# Nanobody replacements against a Stenotrophomonas DUF2384 protein

An isoleucine on one helix of the target, a DUF2384 domain-containing protein from Stenotrophomonas, touches three leucines of the starting nanobody. Around it lie acidic side chains, further nonpolar surface and a loop with accessible backbone.

Target sequence: MHESERNQPDDLEEGGIRIFQRIAEAWSLGKDEQRQMLALPELPQTADDAQWLIDDLVLMRIGYIISIYRMLHTIFRSPQQANSWIRRKNAAAMFGGEPAIKLMCTGDIEILEAVRNHLDAQMR

Starting nanobody (VHH, 120 residues): DVQLVESGGGLVQAGGSLGLSCAASGTTSSSLGMGWYRQAPGKQREMVATSFRGGRINYADSAKGRFTISRDNAKNTVYLQMNSLKPEDTAVYYCNYLLRNGRGELEFYWGQGTQVTVSS

Folding the sequences together gives this model.
């Protein structure tokens, strides 16, 4: 039973940002794009930074981003297609002919959720 | 039914100014974003300026320093002030709003467009 010991804020915040950084590499996000997507004034450089910079709202953003990443790799067989999706022009109604990254980099949690829900609907 | 109505287009000499407005009706949903786009004959529609909830504003490189997007939430209206106009700004200008549709999904709603013509 590890429920209480595994959910300390420090472990969750450090783990979340580490996963985000791996996704950021896969999507080739620049530092400004990373900050914008998480709505952070600066990116954490150390585990101590993560503790101070990453609150519940940032964790929610990371959670949606992780879900988006996973859904893309379910929808697309090619990792290259999955990882390039956010930069491709998108004719779907919520994207208005522009790449999803334009919306995702607003840092709006409701928009990240909507991108996740858009992809989820495609899987059904 | 959501309706977006653009106004303010017309003919102007190069170096002149125009103000566009776009009023939204038929919705009680809060907009997550508003924008101005344009389409010149034979070209794809392109972003000119966007204003998202939370204050993020983006401009196309061609618009920076000359165009200003603003909004009046009480009137549910978005504006585009265009200064120092050039003939290459000639296009049909469309507004859009990012709103939730009847199924709770985000969707851009588009206006019918207003013609801007800049003479040399």
């Amino acid at each position: 039973m590890h429920e209480s010991e595994r959910n300390q804020p420090d472990d969750l915040e450090e783990g979340g940002i580490r996963i985000f950084q791996r996704i950021a590499e896969a999507w080739s996000l620049g530092k400004d794009e990373q900050r914008q997507m998480l709505a952070l004034p600066e990116l954490p450089q150390t585990a101590d930074d993560a503790q101070w910079l990453i609150d519940d709202l940032v964790l929610m953003r990371i959670g949606y981003i992780i879900s988006i990443y996973r859904m893309l790799h379910t929808i697309f067989r090619s990792p290259q297609q999955a990882n390039s999706w956010i930069r491709r022009k998108n004719a779907a109604a919520m994207f208005g002919g522009e790449p999803a990254i334009k919306l995702m980099c607003t840092g709006d949690i409701e928009i990240l959720e909507a991108v996740r829900n858009h992809l989820d609907a495609q899987m059904r | 039914d959501v309706q977006l109505v653009e106004s303010g287009g017309g003919l102007v000499q190069a170096g002149g100014s125009l103000g566009l407005s776009c009023a939204a009706s038929g919705t009680t949903s809060s907009s997550l974003g508003m924008g101005w786009y344009r389409q010149a004959p034979g070209k794809q529609r392109e972003m000119v300026a966007t204003s998202f909830r939370g204050g993020r504003i983006n401009y196309a490189d061609s618009a920076k320093g000359r165009f200003t997007i603003s909004r009046d939430n009480a009137k549910n209206t978005v504006y585009l002030q265009m200064n120092s106009l050039k003939p290459e700004d000639t296009a049909v200008y469309y507004c859009n709003y990012l709103l939730r549709n009847g199924r709770g999904e985000l969707e851009f709603y588009w206006g019918q467009g207003t013609q801007v013509t800049v003479s040399s």

All structures and changes in binding here come from computation, not measurement. Residues are numbered sequentially along each chain, not by an antibody scheme.

## F108M

Compared with the starting design, the binder carrying F108M shows a predicted gain in affinity. In CDR3, F108 makes a backbone-to-backbone hydrogen bond with target A93 and rests against target M94, F95, G96 and L103. Methionine keeps the bond but packs only against F95, and binder R100 stops packing against target E110. A flexible side chain may fit this loop more easily, though the contacts alone do not explain the gain. F108M is carried forward.

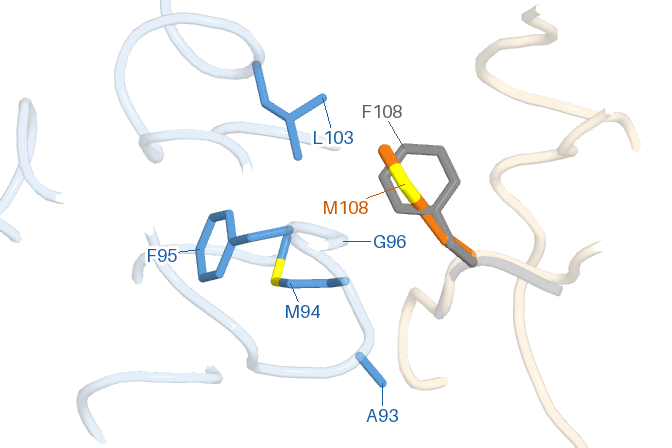
F108M beside target A93, M94, F95, G96 and L103, with the old side chain gray, the new one orange and target residues blue. The close-ups each come from a single predicted structure, whose polar contacts are dashed; the description keeps to bonds found in a majority of the models.

## L32A+L98Y

The predicted outcome for L32A+L98Y, against the best design so far, is a large loss. Binder L32 in CDR1 and L98 in CDR3 both touch target I111, and the variant has no reliable bound model. Alanine may leave a gap, or tyrosine may crowd the surface, but the effects cannot be separated. Both leucines stay.

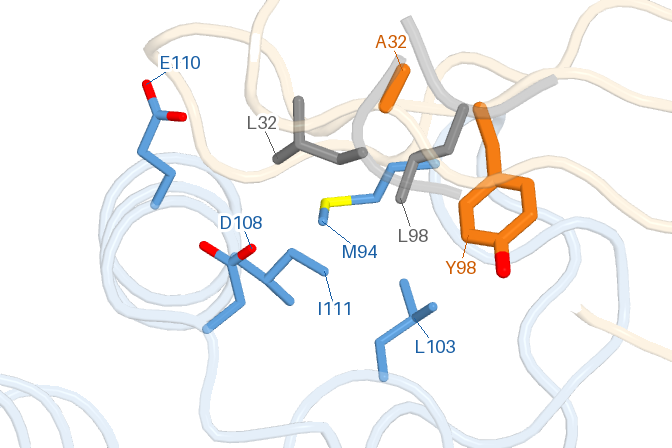
L32A+L98Y laid onto the earlier design's pose, near target M94, L103, E110 and I111.

## L106I

Applied to the best design so far, L106I is predicted to be highly detrimental to binding. Binder L106 in CDR3 nestles among target M94, I111 and A114, whereas the variant cannot be placed with confidence. Isoleucine is equally large but branches nearer the backbone, which suggests that shape matters here. L106 is kept.

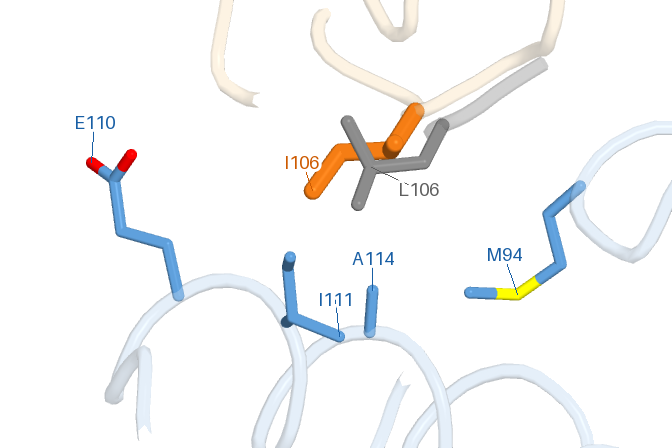
L106I among target M94, E110, I111 and A114.

## L32M+L106I

Compared with the best design so far, the binder carrying L32M+L106I shows a large loss of predicted affinity. The original leucines together cover target M94, I111 and A114; the variant's position on the target is uncertain. Since L106I is already costly alone, this says little about methionine at binder position 32. Neither replacement is retained.

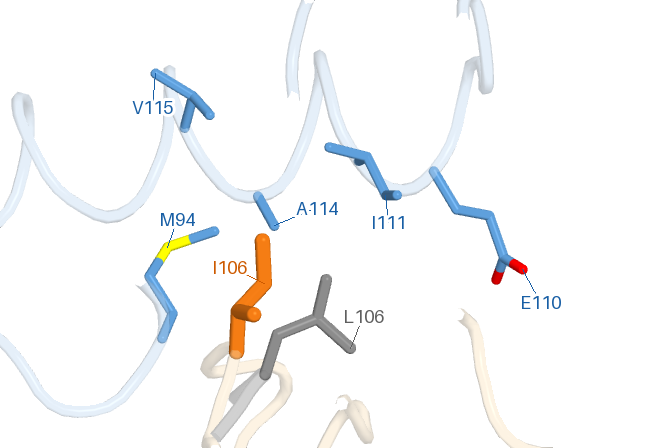
L106I, with the variant laid onto the earlier design's pose, near target M94, I111, A114 and V115.

## F52I

The computed outcome for F52I, relative to the best design so far, is a large loss. Binder F52 in CDR2 lies against target L103 and T106, and no dependable complex emerges with isoleucine. A flat ring probably covers this helical surface in a way that a shorter, branched chain cannot. F52 stays.

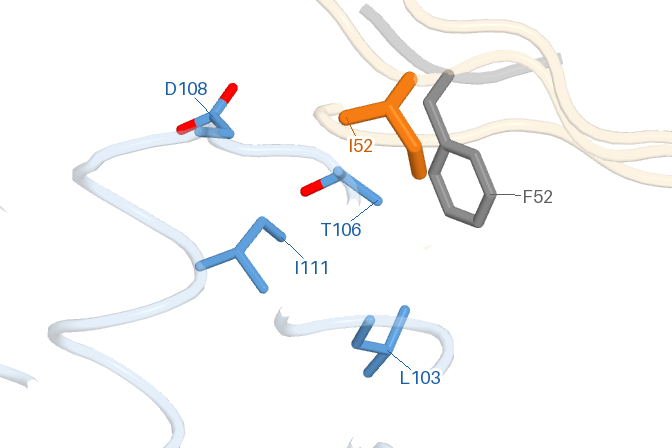
F52I beside target L103, T106, D108 and I111.

## L98F

In the best design so far, L98F is predicted to be very harmful to binding. Binder L98 touches target I111, while the variant's contacts cannot be trusted. Phenylalanine is still nonpolar, so bulk or shape is the likely problem, consistent with the earlier variant containing L98Y. Leucine remains.

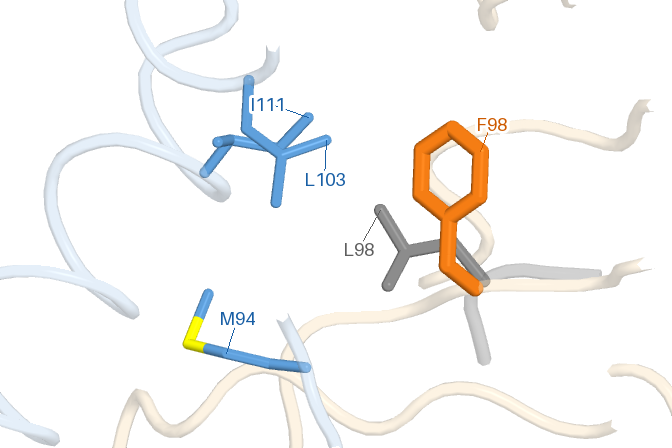
L98F laid onto the earlier design's pose, near target M94, L103 and I111.

## F52S

Against the best design so far, the binder carrying F52S shows a steep drop in predicted affinity. Serine still reaches target T106 but gives up the ring's contact with target L103. Binder M108 also shifts from target F95 to G96. A small polar group presumably leaves the target's leucine poorly covered, and the replacement is dropped.

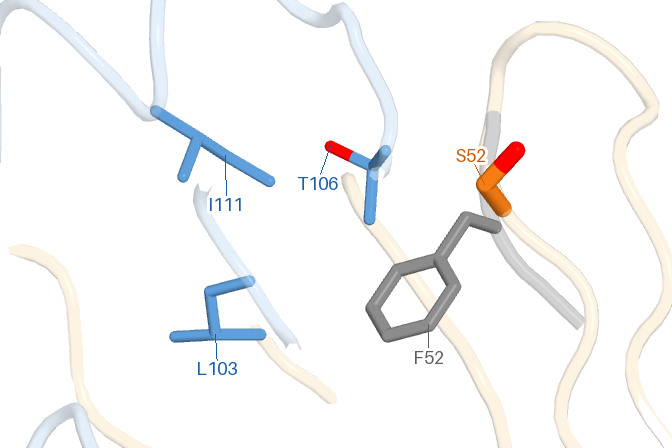
F52S beside target L103, T106 and I111.

## L32I+E107F

The modelled outcome for L32I+E107F, with the best design so far as reference, is a large loss. Beforehand, binder L32 meets target I111, and binder E107 in CDR3 leans on target A93. The variant has no convincing bound arrangement, so its contacts offer no explanation and neither replacement can be singled out. Both are set aside.

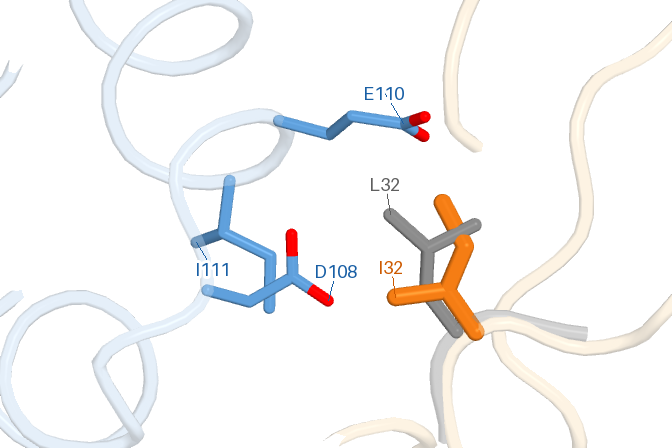
L32I near target D108, E110 and I111.

## M108H

Applied to the best design so far, M108H is predicted to be strongly detrimental. Histidine keeps the backbone bond to target A93 and the contact with F95, adds packing against target M94 and G96, and hydrogen-bonds to the M94 backbone. Binder R100 also regains its packing against target E110. These additions do not account for the loss; one possibility is that partly burying a polar ring costs more than the new bond repays. M108 stays.

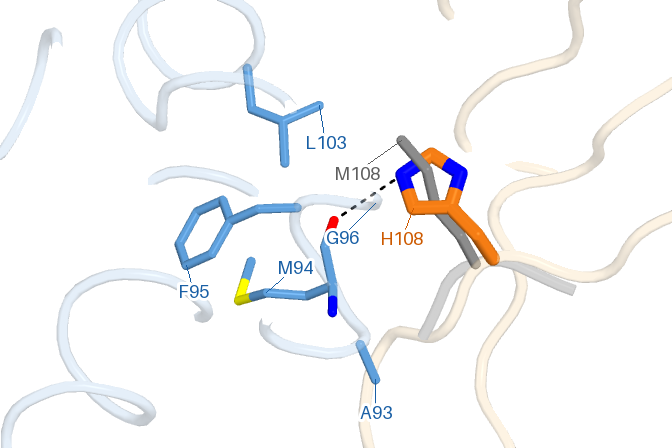
M108H beside target A93, M94, F95 and G96.

## R53Y

Compared with the best design so far, the binder carrying R53Y shows a large loss of computed affinity. Binder R53 in CDR2 forms salt bridges with target D108 and E110. With tyrosine, the nanobody has no well-defined placement, plausibly because a neutral ring cannot replace a positive charge between two acids. R53 is kept.

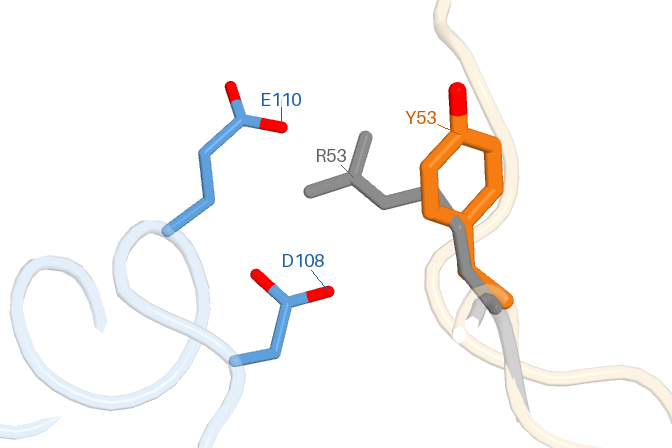
R53Y laid onto the earlier design's pose, near target D108 and E110.

## N58D+M108L

The predicted outcome for N58D+M108L, against the best design so far, is a large gain. Binder L108 preserves the backbone bond to target A93 and the packing against F95, and also reaches target M94. Binder position 58 in CDR2 has no persistent target contact as either asparagine or aspartate. Leucine's added nonpolar contact may help, as may the new charge acting at a distance, but neither is tested alone. Both are carried forward.

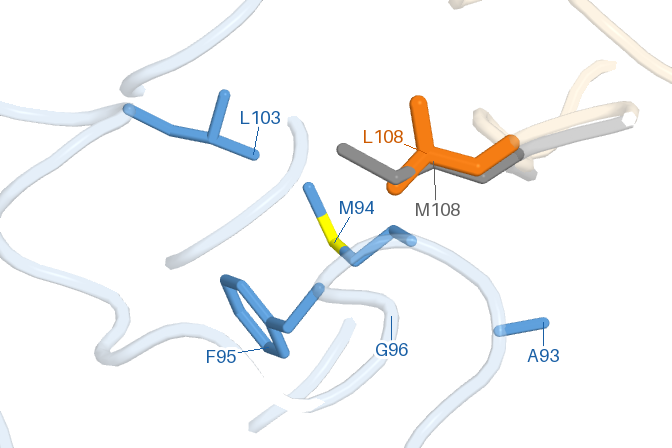
M108L beside target A93, M94, F95 and G96.

## R53A+L108F

In the best design so far, R53A+L108F is predicted to be very damaging to binding. Alanine loses both salt bridges to target D108 and E110 and forms no lasting contact instead. Phenylalanine keeps leucine's contacts and adds target G96, while binder L32 picks up target E110. The missing charge is a plausible cause, but phenylalanine also fares worse than methionine in the earlier comparison, so both may contribute. Neither is kept.

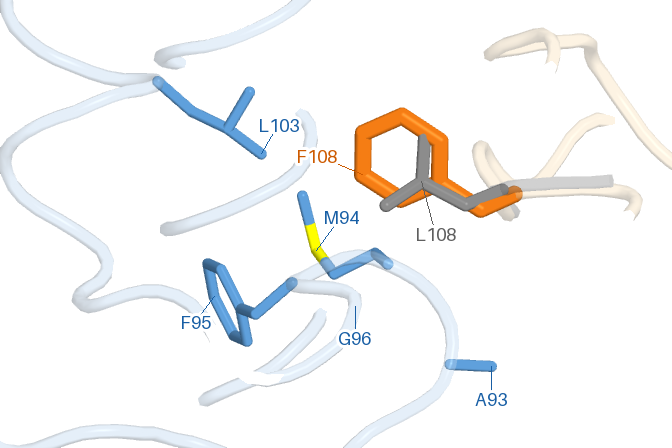
L108F beside target A93, M94, F95 and G96.

## F52S in the design with D58 and L108

Relative to the best design so far, the binder carrying F52S shows a large loss of predicted affinity. Serine again holds target T106 and lets go of L103. Binder D58 gains a salt bridge with target K102, and binder L32 touches target E110, but these apparently cannot make up for the ring. F52 remains.

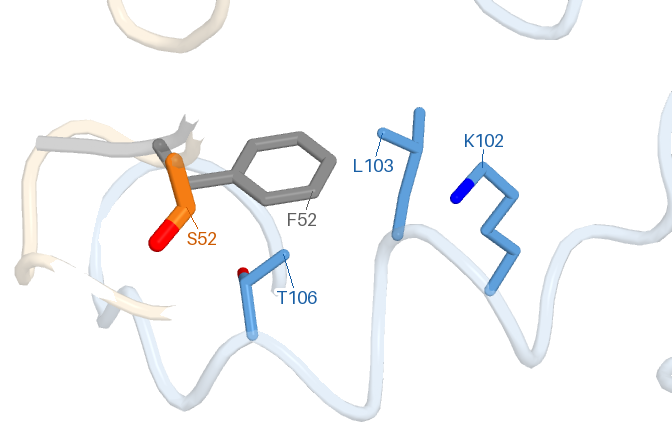
F52S beside target K102, L103 and T106.

## F52Q+R56Y

The computed outcome for F52Q+R56Y, compared with the best design so far, is a large loss. Glutamine, like serine, touches target T106 but not L103. Binder R56 in CDR2 hydrogen-bonds to target Q36 and the backbone of target C105, and tyrosine trades both bonds for packing against T106. Binder D58 and L32 again gain contacts with target K102 and E110, respectively. Lost nonpolar cover, lost hydrogen bonds or both could be responsible, and the pair is discarded.

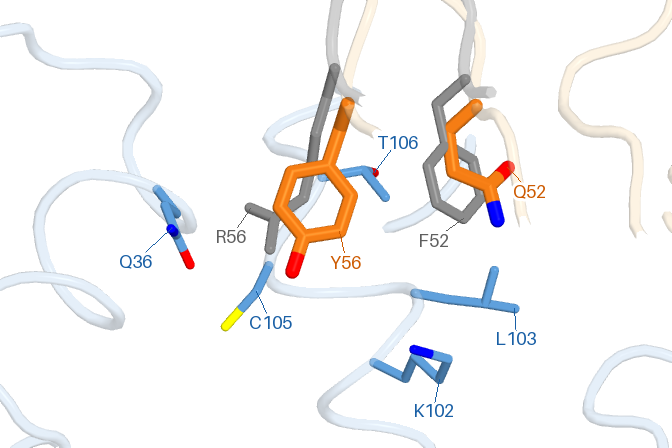
F52Q+R56Y near target Q36, K102, L103, C105 and T106.

## L32F+L108V

Applied to the best design so far, L32F+L108V is predicted to be beneficial for binding. Binder F32 spans target E110 and I111, where leucine touches only I111. Binder V108 keeps the backbone bond to target A93 and the contact with M94, and exchanges target F95 for G96. Binder L98 loses its contact with target I111. The broader ring may cover the helix better while valine fits the loop, though their shares are unknown. Both are carried forward.

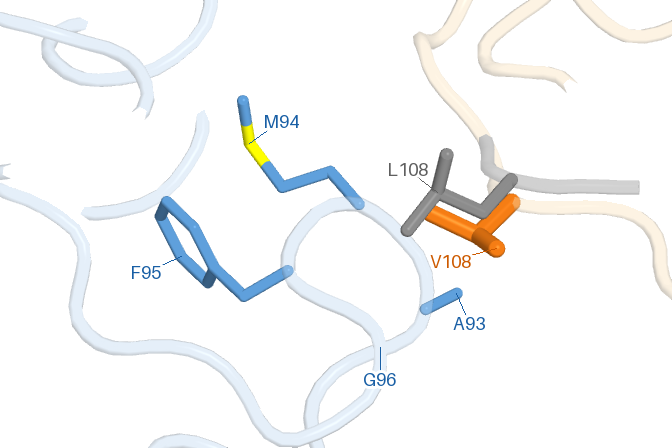
L108V beside target A93, M94, F95 and G96.

## L32F+N58D+F108V

The best design overall differs from the start by L32F+N58D+F108V. It is predicted to bind far better than the starting nanobody, and its interface is modelled with confidence.

Final sequence: DVQLVESGGGLVQAGGSLGLSCAASGTTSSSFGMGWYRQAPGKQREMVATSFRGGRIDYADSAKGRFTISRDNAKNTVYLQMNSLKPEDTAVYYCNYLLRNGRGELEVYWGQGTQVTVSS

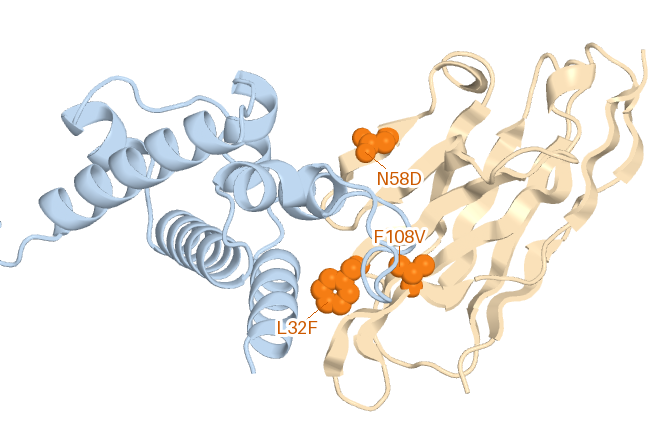
The whole final complex, with the target pale blue, the binder pale orange and the side chains changed by L32F+N58D+F108V as orange spheres.

## What this target wants from a binder

The predictions favor closely fitted nonpolar side chains at the center: binder F52 over target K102, L103 and T106, binder L106 among target M94, I111 and A114, and binder L98 against target L103. Phenylalanine at binder position 32 appears to suit target E110 and I111, although its support comes from a paired replacement.

Around this center they favor arginines. Binder R53 bridges target D108 and E110, binder R100 also pairs with E110, and binder R56 bonds to target Q36 and C105. Binder Y37 and T50 add hydrogen bonds to target E98 and K102, respectively. Binder D58 has no stable contact in the final model, so its role is unresolved.

At binder position 108, the backbone bond to target A93 persists with every side chain tried, and the favored designs carry a nonaromatic, nonpolar residue: methionine, leucine or valine.

On the binder, the predictions argue against removing the ring at 52 or the charge at 53, placing an aromatic residue at 98, swapping leucine for isoleucine at 106, or putting histidine at 108. Extra contacts alone are a poor guide to predicted affinity.